# Nanobody mutations against an Actinomycetes cupin

The target was a cupin from Actinomycetes: MTDSDAHDDGVILDDLLREAAADAAGALWRLTGDDRQLDANVVRLRPDATVAEHVEPDLDVLVVGLSGEGALRCAGTLHDLRPGVLRLLPRGAARGVSAGPDGVVYLTVHRRRPGLAIRPRP

The starting nanobody, numbered sequentially along its chain, was: EVQLQASGGGLVQAGGSLRLSCAASRSLTDFTLMGWYRQAPGKQRELVASISLFDRTRYPDSVKGRFAISRDNAENTVYLQMNSLKPEDTAVYYCNTRDFRGRDFWGQGTQVTVSS

Predicted structure:
């Protein structure tokens, strides 16, 4: 009996999106590994869903648009979020996301939080 | 706190044209999505056209090629150009905006009646 999730150091985006349930949302994939230096997540927001504005004080976050479309707010400015957008969200800036009518999929990448390990959401 | 004033409806012969306007009480750049919906008697309200803050547009097949949404940020106004009108386009037309938090705002409807 083989668990395919044991190989979570990479993913083919098209396969991930095709295999996800139509209503799946949140982190569809995340980078794992006990000795990793980076955290990375592929995140899907449902049509018209939002991530409330919040501040990350310690980490710069690179955001990469992968599928669908929406808007990214950073430090009060709205930016396009669609496939091919690459944008750095500097630490300390308020940021949020608003998905368009078809939803949006994006990648986040940042360094692993210093000190104690970050607890992943279940 | 957001007021939307739709205008431009009326009676028109089949094959004719109308242009609807929706004036917003706030800058259009406060919204991530702006659009027009319609509701005919006995039917559910349906999307007619939308335009994002980044000018991406959407249309259902029933109006694609005949209707065009646009906006003028200087006038805080969203437009719907309706061409080649058909009797089945008869409905009350509503404009709508959506902000970054996902809140919807709706205008009063404007009646469009297309006679055969």
């Amino acid at each position: 009996m083989t668990d395919s999730d044991a190989h979570d150091d990479g993913v083919i985006l098209d396969d991930l999106l095709r295999e996800a349930a139509a209503d799946a949302a949140g982190a569809l994939w995340r980078l794992t590994g006990d000795d990793r230096q980076l955290d990375a997540n592929v995140v899907r927001l449902r049509p018209d869903a939002t991530v409330a504005e919040h501040v990350e004080p310690d980490l710069d976050v690179l955001v990469v648009g992968l599928s669908g479309e929406g808007a990214l707010r950073c430090a009060g400015t709205l930016h396009d979020l669609r496939p091919g957008v690459l944008r750095l969200l500097p630490r300390g800036a308020a940021r949020g996301v608003s998905a368009g009518p078809d939803g949006v999929v994006y990648l986040t990448v940042h360094r692993r939080r210093p000190g104690l390990a970050i607890r992943p959401r279940p | 706190e957001v007021q939307l004033q739709a205008s431009g409806g009326g009676l028109v012969q089949a094959g004719g044209s109308l242009r609807l306007s929706c004036a917003a009480s706030r800058s259009l750049t406060d919204f991530t999505l702006m659009g027009w919906y319609r509701q005919a008697p006995g039917k559910q309200r349906e999307l007619v056209a939308s335009i994002s803050l980044f000018d991406r547009t959407r249309y259902p097949d029933s109006v694609k090629g005949r209707f065009a949404i646009s906006r003028d940020n200087a006038e805080n106004t969203v437009y719907l150009q309706m061409n080649s009108l058909k009797p089945e386009d008869t409905a009350v037309y509503y404009c709508n905006t959506r902000d970054f938090r996902g809140r919807d705002f709706w205008g009063q409807g404007t009646q469009v009646t297309v006679s055969s």

All structures and effects on binding described here were computational predictions, and none was measured.

## R to K at position 58

The binder's R58, in CDR2, lay against target P101 and formed a salt bridge with target D102. With lysine there, predicted binding was weaker than for the starting design, which remained the working design. The bridge survived but the proline contact did not, suggesting that arginine's broad, flat tip supplied more than charge.

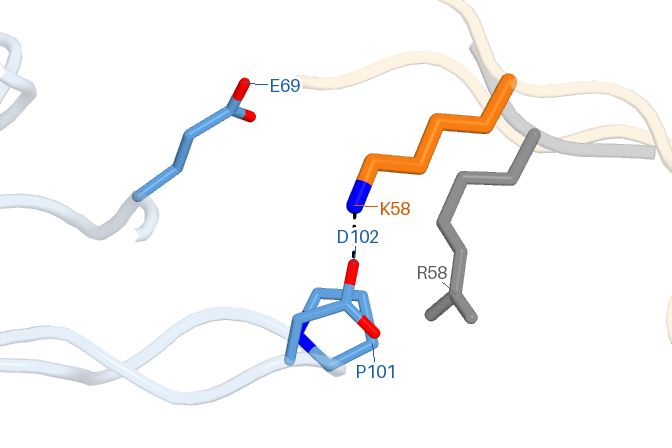
R to K at position 58 near target E69, P101 and D102, with the old side chain gray, the new one orange and target residues blue. Only one of the repeated predictions is pictured each time, with dashes for its possible hydrogen bonds; the text follows the consensus of the predictions, so the two can differ.

## F to M at position 54

Methionine replaced the CDR2 phenylalanine that rested on target A71, H79 and D80. Predicted affinity fell sharply, and the candidate could not be placed reliably. A flexible chain probably made a poor substitute for a rigid ring.

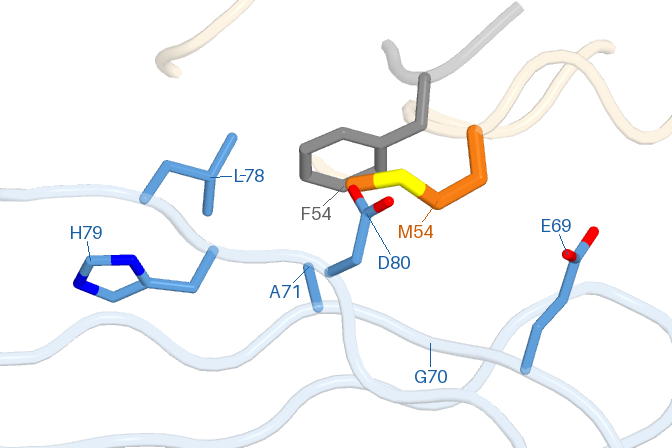
F to M at position 54, beside target A71, H79 and D80.

## R to S at position 98

In CDR3, the binder's R98 leaned on target D48 and paired with its charge. Serine was predicted to be very harmful, leaving no dependable model of the complex. It presumably lacked both the reach and the charge to hold that aspartate.

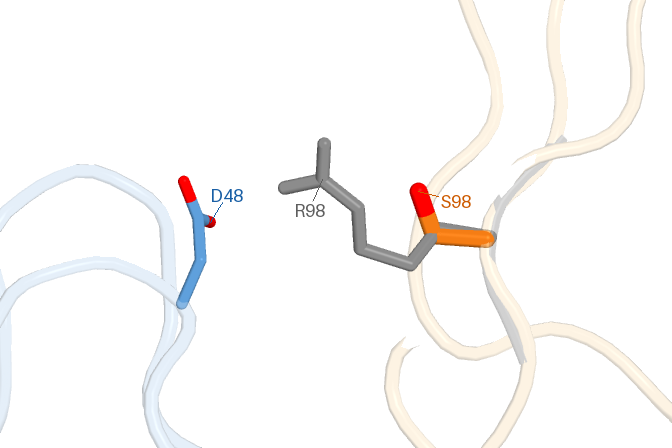
R to S at position 98, overlaid on the earlier pose with target D48.

## R to N at position 101

The binder's R101, also in CDR3, only grazed target T50. Asparagine was predicted to be harmless but no improvement, and was not kept. It grazed T50 too, while binder F100 picked up target L72. Position 101 seemed to contribute little.

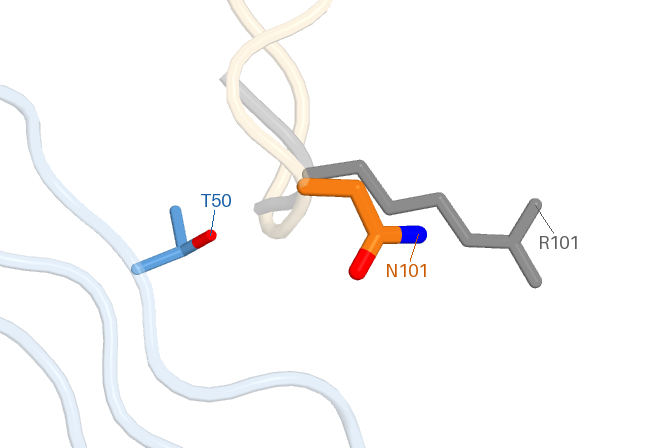
R to N at position 101, next to target T50.

## R to W at position 58

This candidate put tryptophan where the binder's arginine met target P101 and D102. It ranked far lower, and its placement was uncertain. Tryptophan could not form the salt bridge, and its bulk may also have crowded the loop.

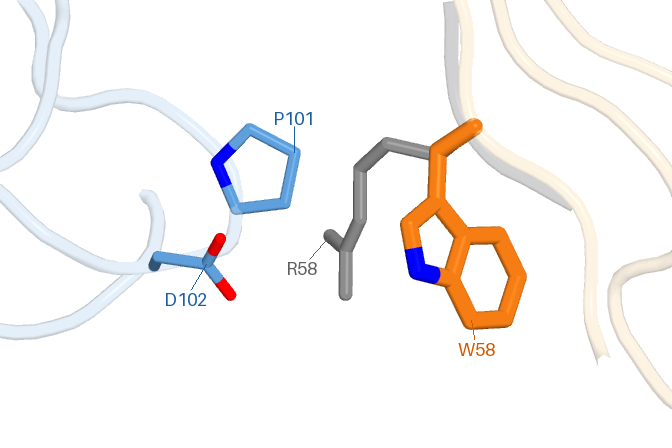
R to W at position 58, overlaid on the earlier pose with target P101 and D102.

## L to R at position 33

The binder's L33, in CDR1, sat against target P101. With arginine, predicted affinity rose, and this candidate became the working design. R33 kept the proline contact and added a salt bridge to target D48, apparently serving a nonpolar surface and a nearby acid with one long side chain.

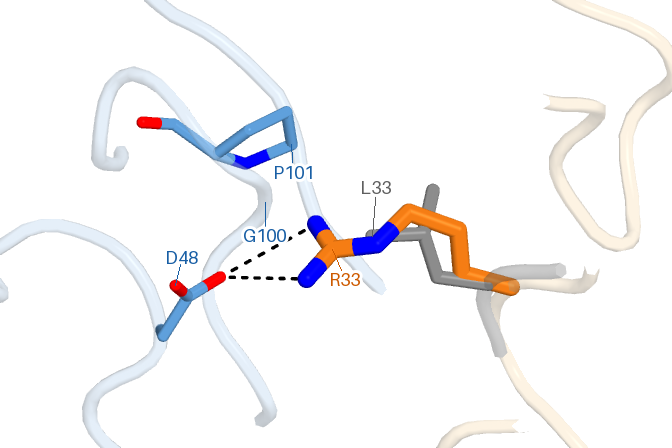
L to R at position 33, with target D48, G100 and P101.

## R to Q at position 98

In the new working design, binder R98 touched target D48 and hydrogen-bonded to its backbone. Glutamine was expected to hurt badly, and no trustworthy binding mode emerged. A neutral hydrogen-bond donor seemed insufficient, even with binder R33 now available to pair with D48.

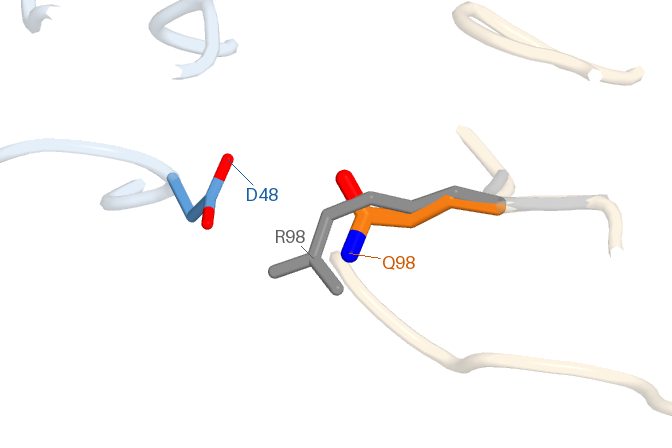
R to Q at position 98, overlaid on the earlier pose with target D48.

## F to V at position 54

Valine took the place of the binder ring covering target A71, H79 and D80. Predicted binding was much weaker, with no convincing arrangement of the two proteins. Taken with methionine, this suggested that the patch needed a broad aromatic face as well as hydrophobicity.

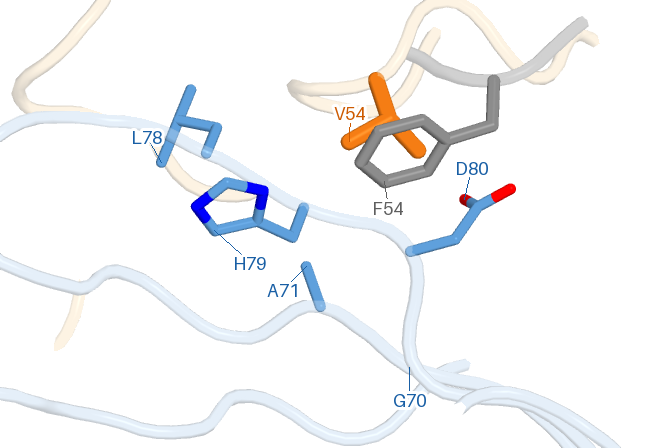
F to V at position 54, facing target A71, H79 and D80.

## T to P at position 32

The binder's T32, in CDR1, made only glancing contact with target A71, L78 and S98. Proline ranked far lower and yielded no reliable complex. Such light contacts did not explain the loss; proline may have distorted the loop that also carried R33.

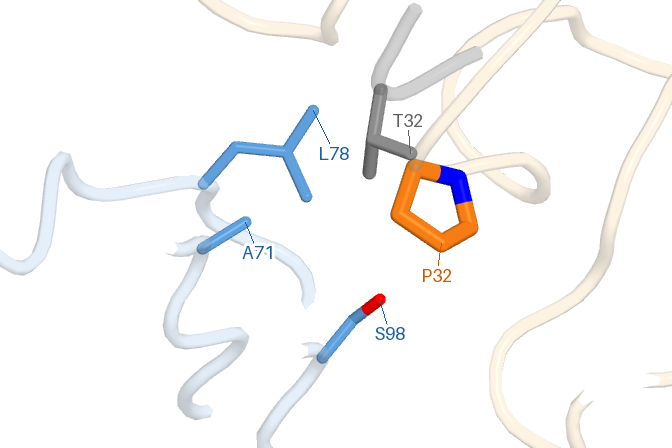
T to P at position 32, near target A71, L78 and S98.

## R to V at position 98

Here valine replaced the binder arginine that engaged target D48 and its backbone. Predicted affinity dropped steeply, and the nanobody's position was left in doubt. A short, nonpolar side chain likely had nothing to offer this acidic site.

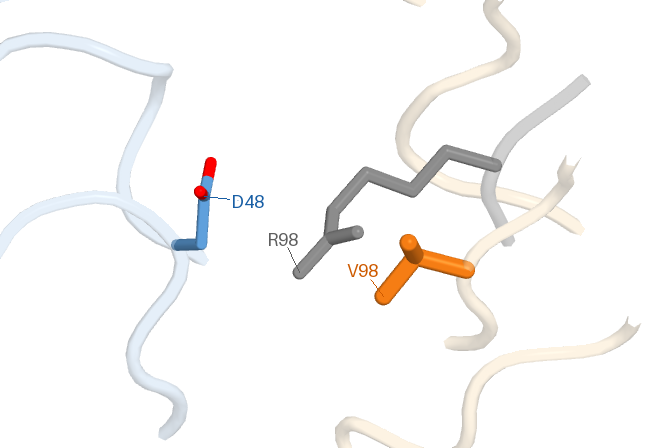
R to V at position 98, with target D48.

## L to Y at position 53

The binder's L53, in CDR2, rested against target L78. Tyrosine was predicted to be helpful and joined R33 in the working design. It kept that contact, and neighboring binder F54 now reached L78 too, so the adjacent rings probably covered the leucine more fully.

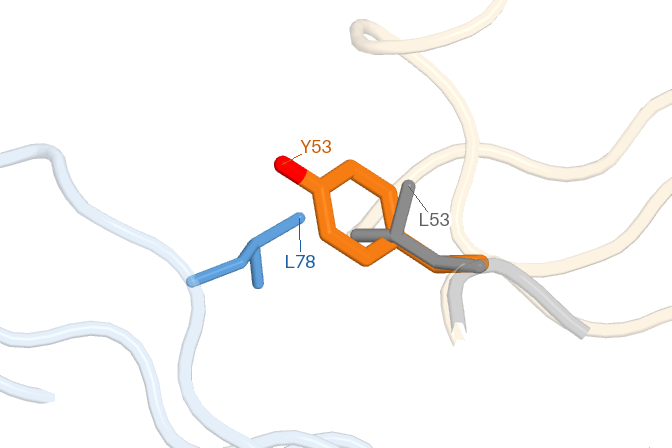
L to Y at position 53, against target L78.

## G to Q at position 102

In CDR3, binder G102 just brushed target T50. Glutamine made predicted binding stronger and was carried forward. It hydrogen-bonded to the backbone of target D48, A49 and A99 and to target S98, while lying against D48 and T50. Binder F100 gained a backbone hydrogen bond to target S98, although binder R98 lost its close packing with D48. The amide likely satisfied polar groups that glycine could not reach.

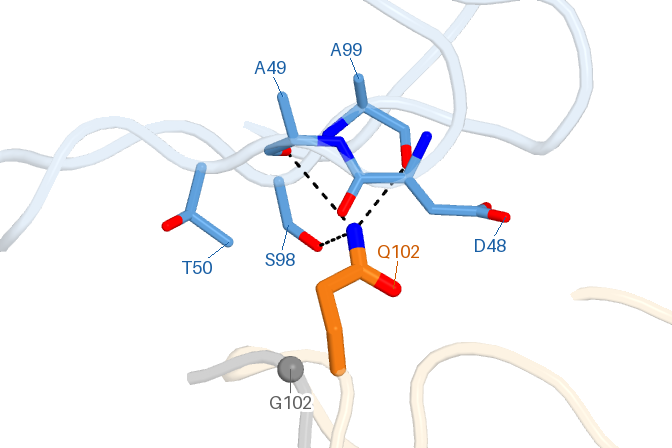
G to Q at position 102, among target D48, A49, T50, S98 and A99.

## R to N at position 98

By this point, binder R98 held target D48 through a salt bridge. The asparagine candidate ranked far below the working design and had no credible docking. Even with Q102 in place, the site seemed to need a long, positively charged side chain.

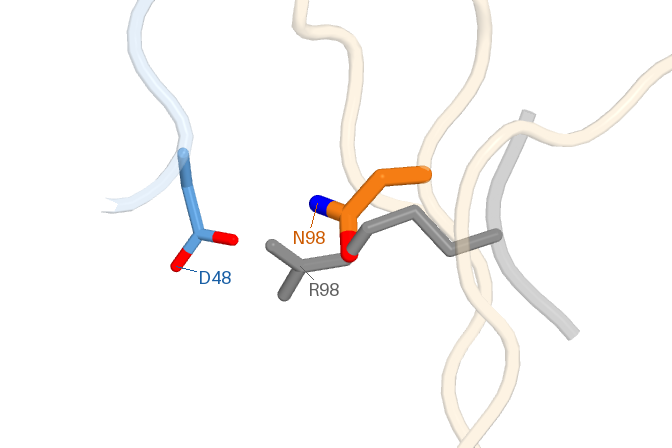
R to N at position 98, opposite target D48.

## F to M at position 100

The binder's F100, in CDR3, spread across target A71, R73, L78, G96, V97 and S98, with a backbone hydrogen bond to S98. Predicted affinity fell with methionine. The hydrogen bond and most contacts persisted, but G96 was lost, suggesting that the slimmer chain covered these strands less completely.

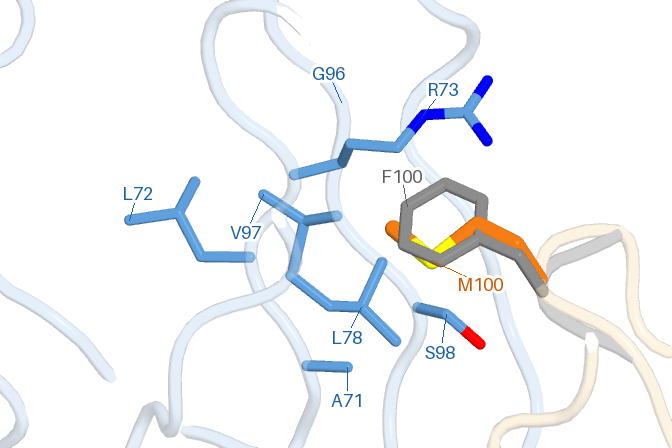
F to M at position 100, over target A71, R73, L78, G96, V97 and S98.

## R to N at position 56

In CDR2, binder R56 lay along target E69 and formed salt bridges with E69 and D80, close to the like-charged target R82. Asparagine was expected to hurt. It made only faint contact with D80, so the lost bridges apparently outweighed any relief from repulsion.

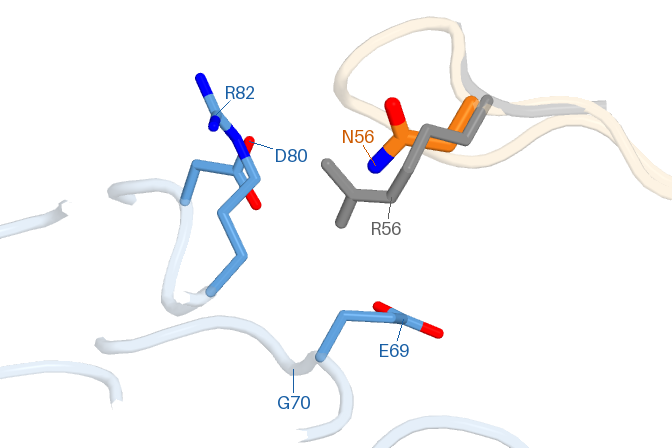
R to N at position 56, near target E69, D80 and R82.

## R to I at position 33

This mutation put isoleucine in place of the binder arginine linking target D48 and P101. The candidate ranked lower. Isoleucine lost the salt bridge and scarcely reached the proline. As with the original leucine, a nonpolar residue seemed to leave the nearby acid underused.

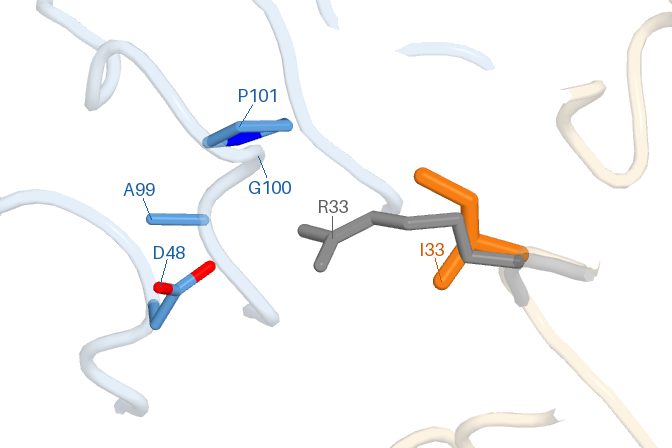
R to I at position 33, with target D48 and P101.

## Q to M at position 102

Methionine replaced the binder glutamine that hydrogen-bonded to target S98 and the backbone of D48, A49 and A99. Predicted binding weakened. The new side chain still lay against target D48, T50 and S98 but made none of those bonds, which pointed to the amide as the source of glutamine's advantage.

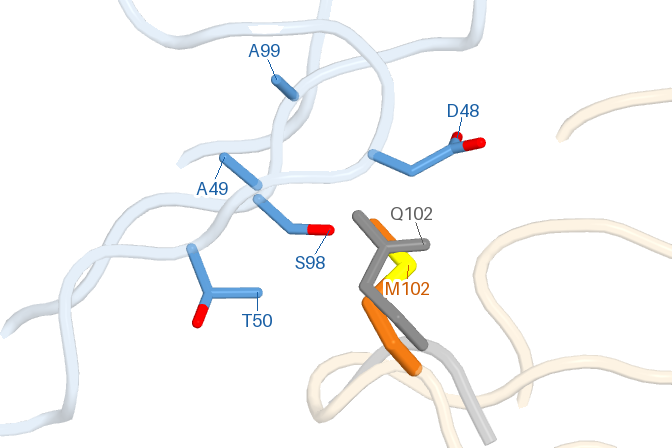
Q to M at position 102, beside target D48, A49, T50, S98 and A99.

## R to G at position 58

Glycine removed the binder side chain that met target P101 and D102. The mutation was predicted to be harmful, and position 58 kept no consistent contact. The loss was smaller than with tryptophan, albeit on a different working design, hinting that an empty site was easier to tolerate than misplaced bulk.

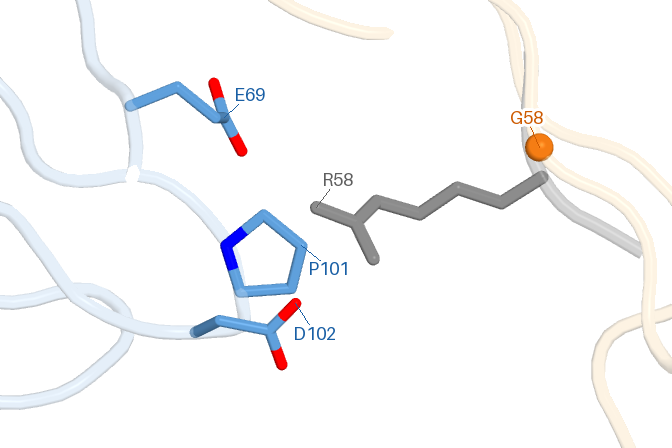
R to G at position 58, near target E69, P101 and D102.

## F to R at position 100

Arginine replaced the binder ring lying across target A71, R73, L78 and G96 through S98. Predicted affinity plunged, and the complex could not be modelled with confidence. Unlike methionine, arginine brought a charge to a largely nonpolar patch, where target R73 may also have repelled it.

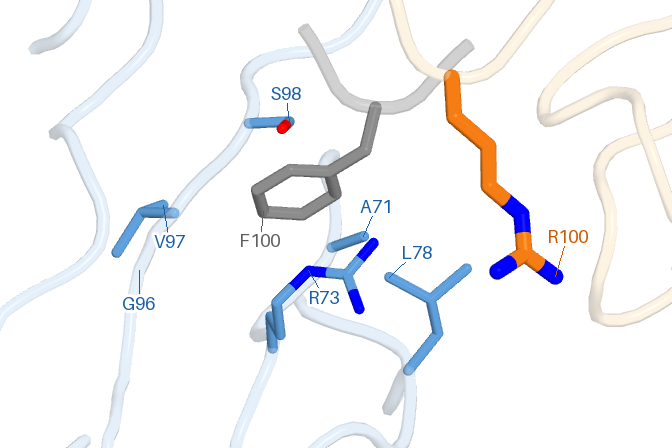
F to R at position 100, by target A71, R73, L78, G96, V97 and S98.

## What the predictions favored

The best design combined L to R at position 33, L to Y at position 53 and G to Q at position 102. It ranked far higher than the start, with a confidently predicted interface.

Its sequence was: EVQLQASGGGLVQAGGSLRLSCAASRSLTDFTRMGWYRQAPGKQRELVASISYFDRTRYPDSVKGRFAISRDNAENTVYLQMNSLKPEDTAVYYCNTRDFRQRDFWGQGTQVTVSS

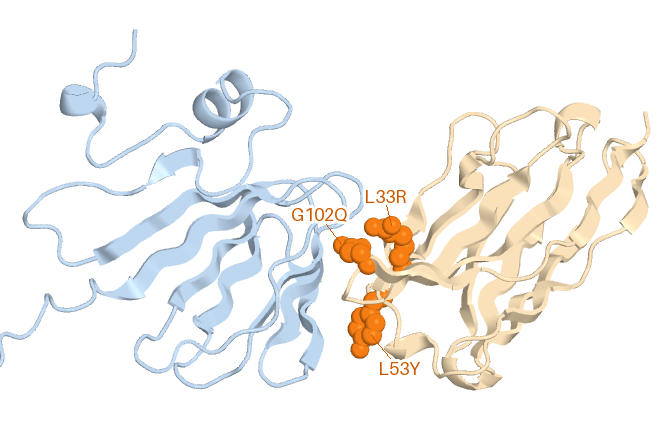
The final complex, with the target pale blue, the binder pale orange and side chains that differ from the start as orange spheres.

On the target's strands around A71 and L78, the predictions favored aromatic cover from binder Y53, F54 and F100. For the surrounding acids, they favored binder arginines: positions 33 and 98 for target D48, position 56 for E69 and D80, and position 58 for D102 and the adjacent P101. Binder position 102 did best with an amide able to hydrogen-bond to the target's backbone, whereas position 101 tolerated asparagine.

The changes to avoid most, by these predictions, were a neutral residue at binder position 98, loss of the ring at 54, arginine at 100, tryptophan at 58 and proline at 32. Overall, the target appeared to want rings on its nonpolar patches, long positive side chains at its acids and a polar partner for its exposed backbone.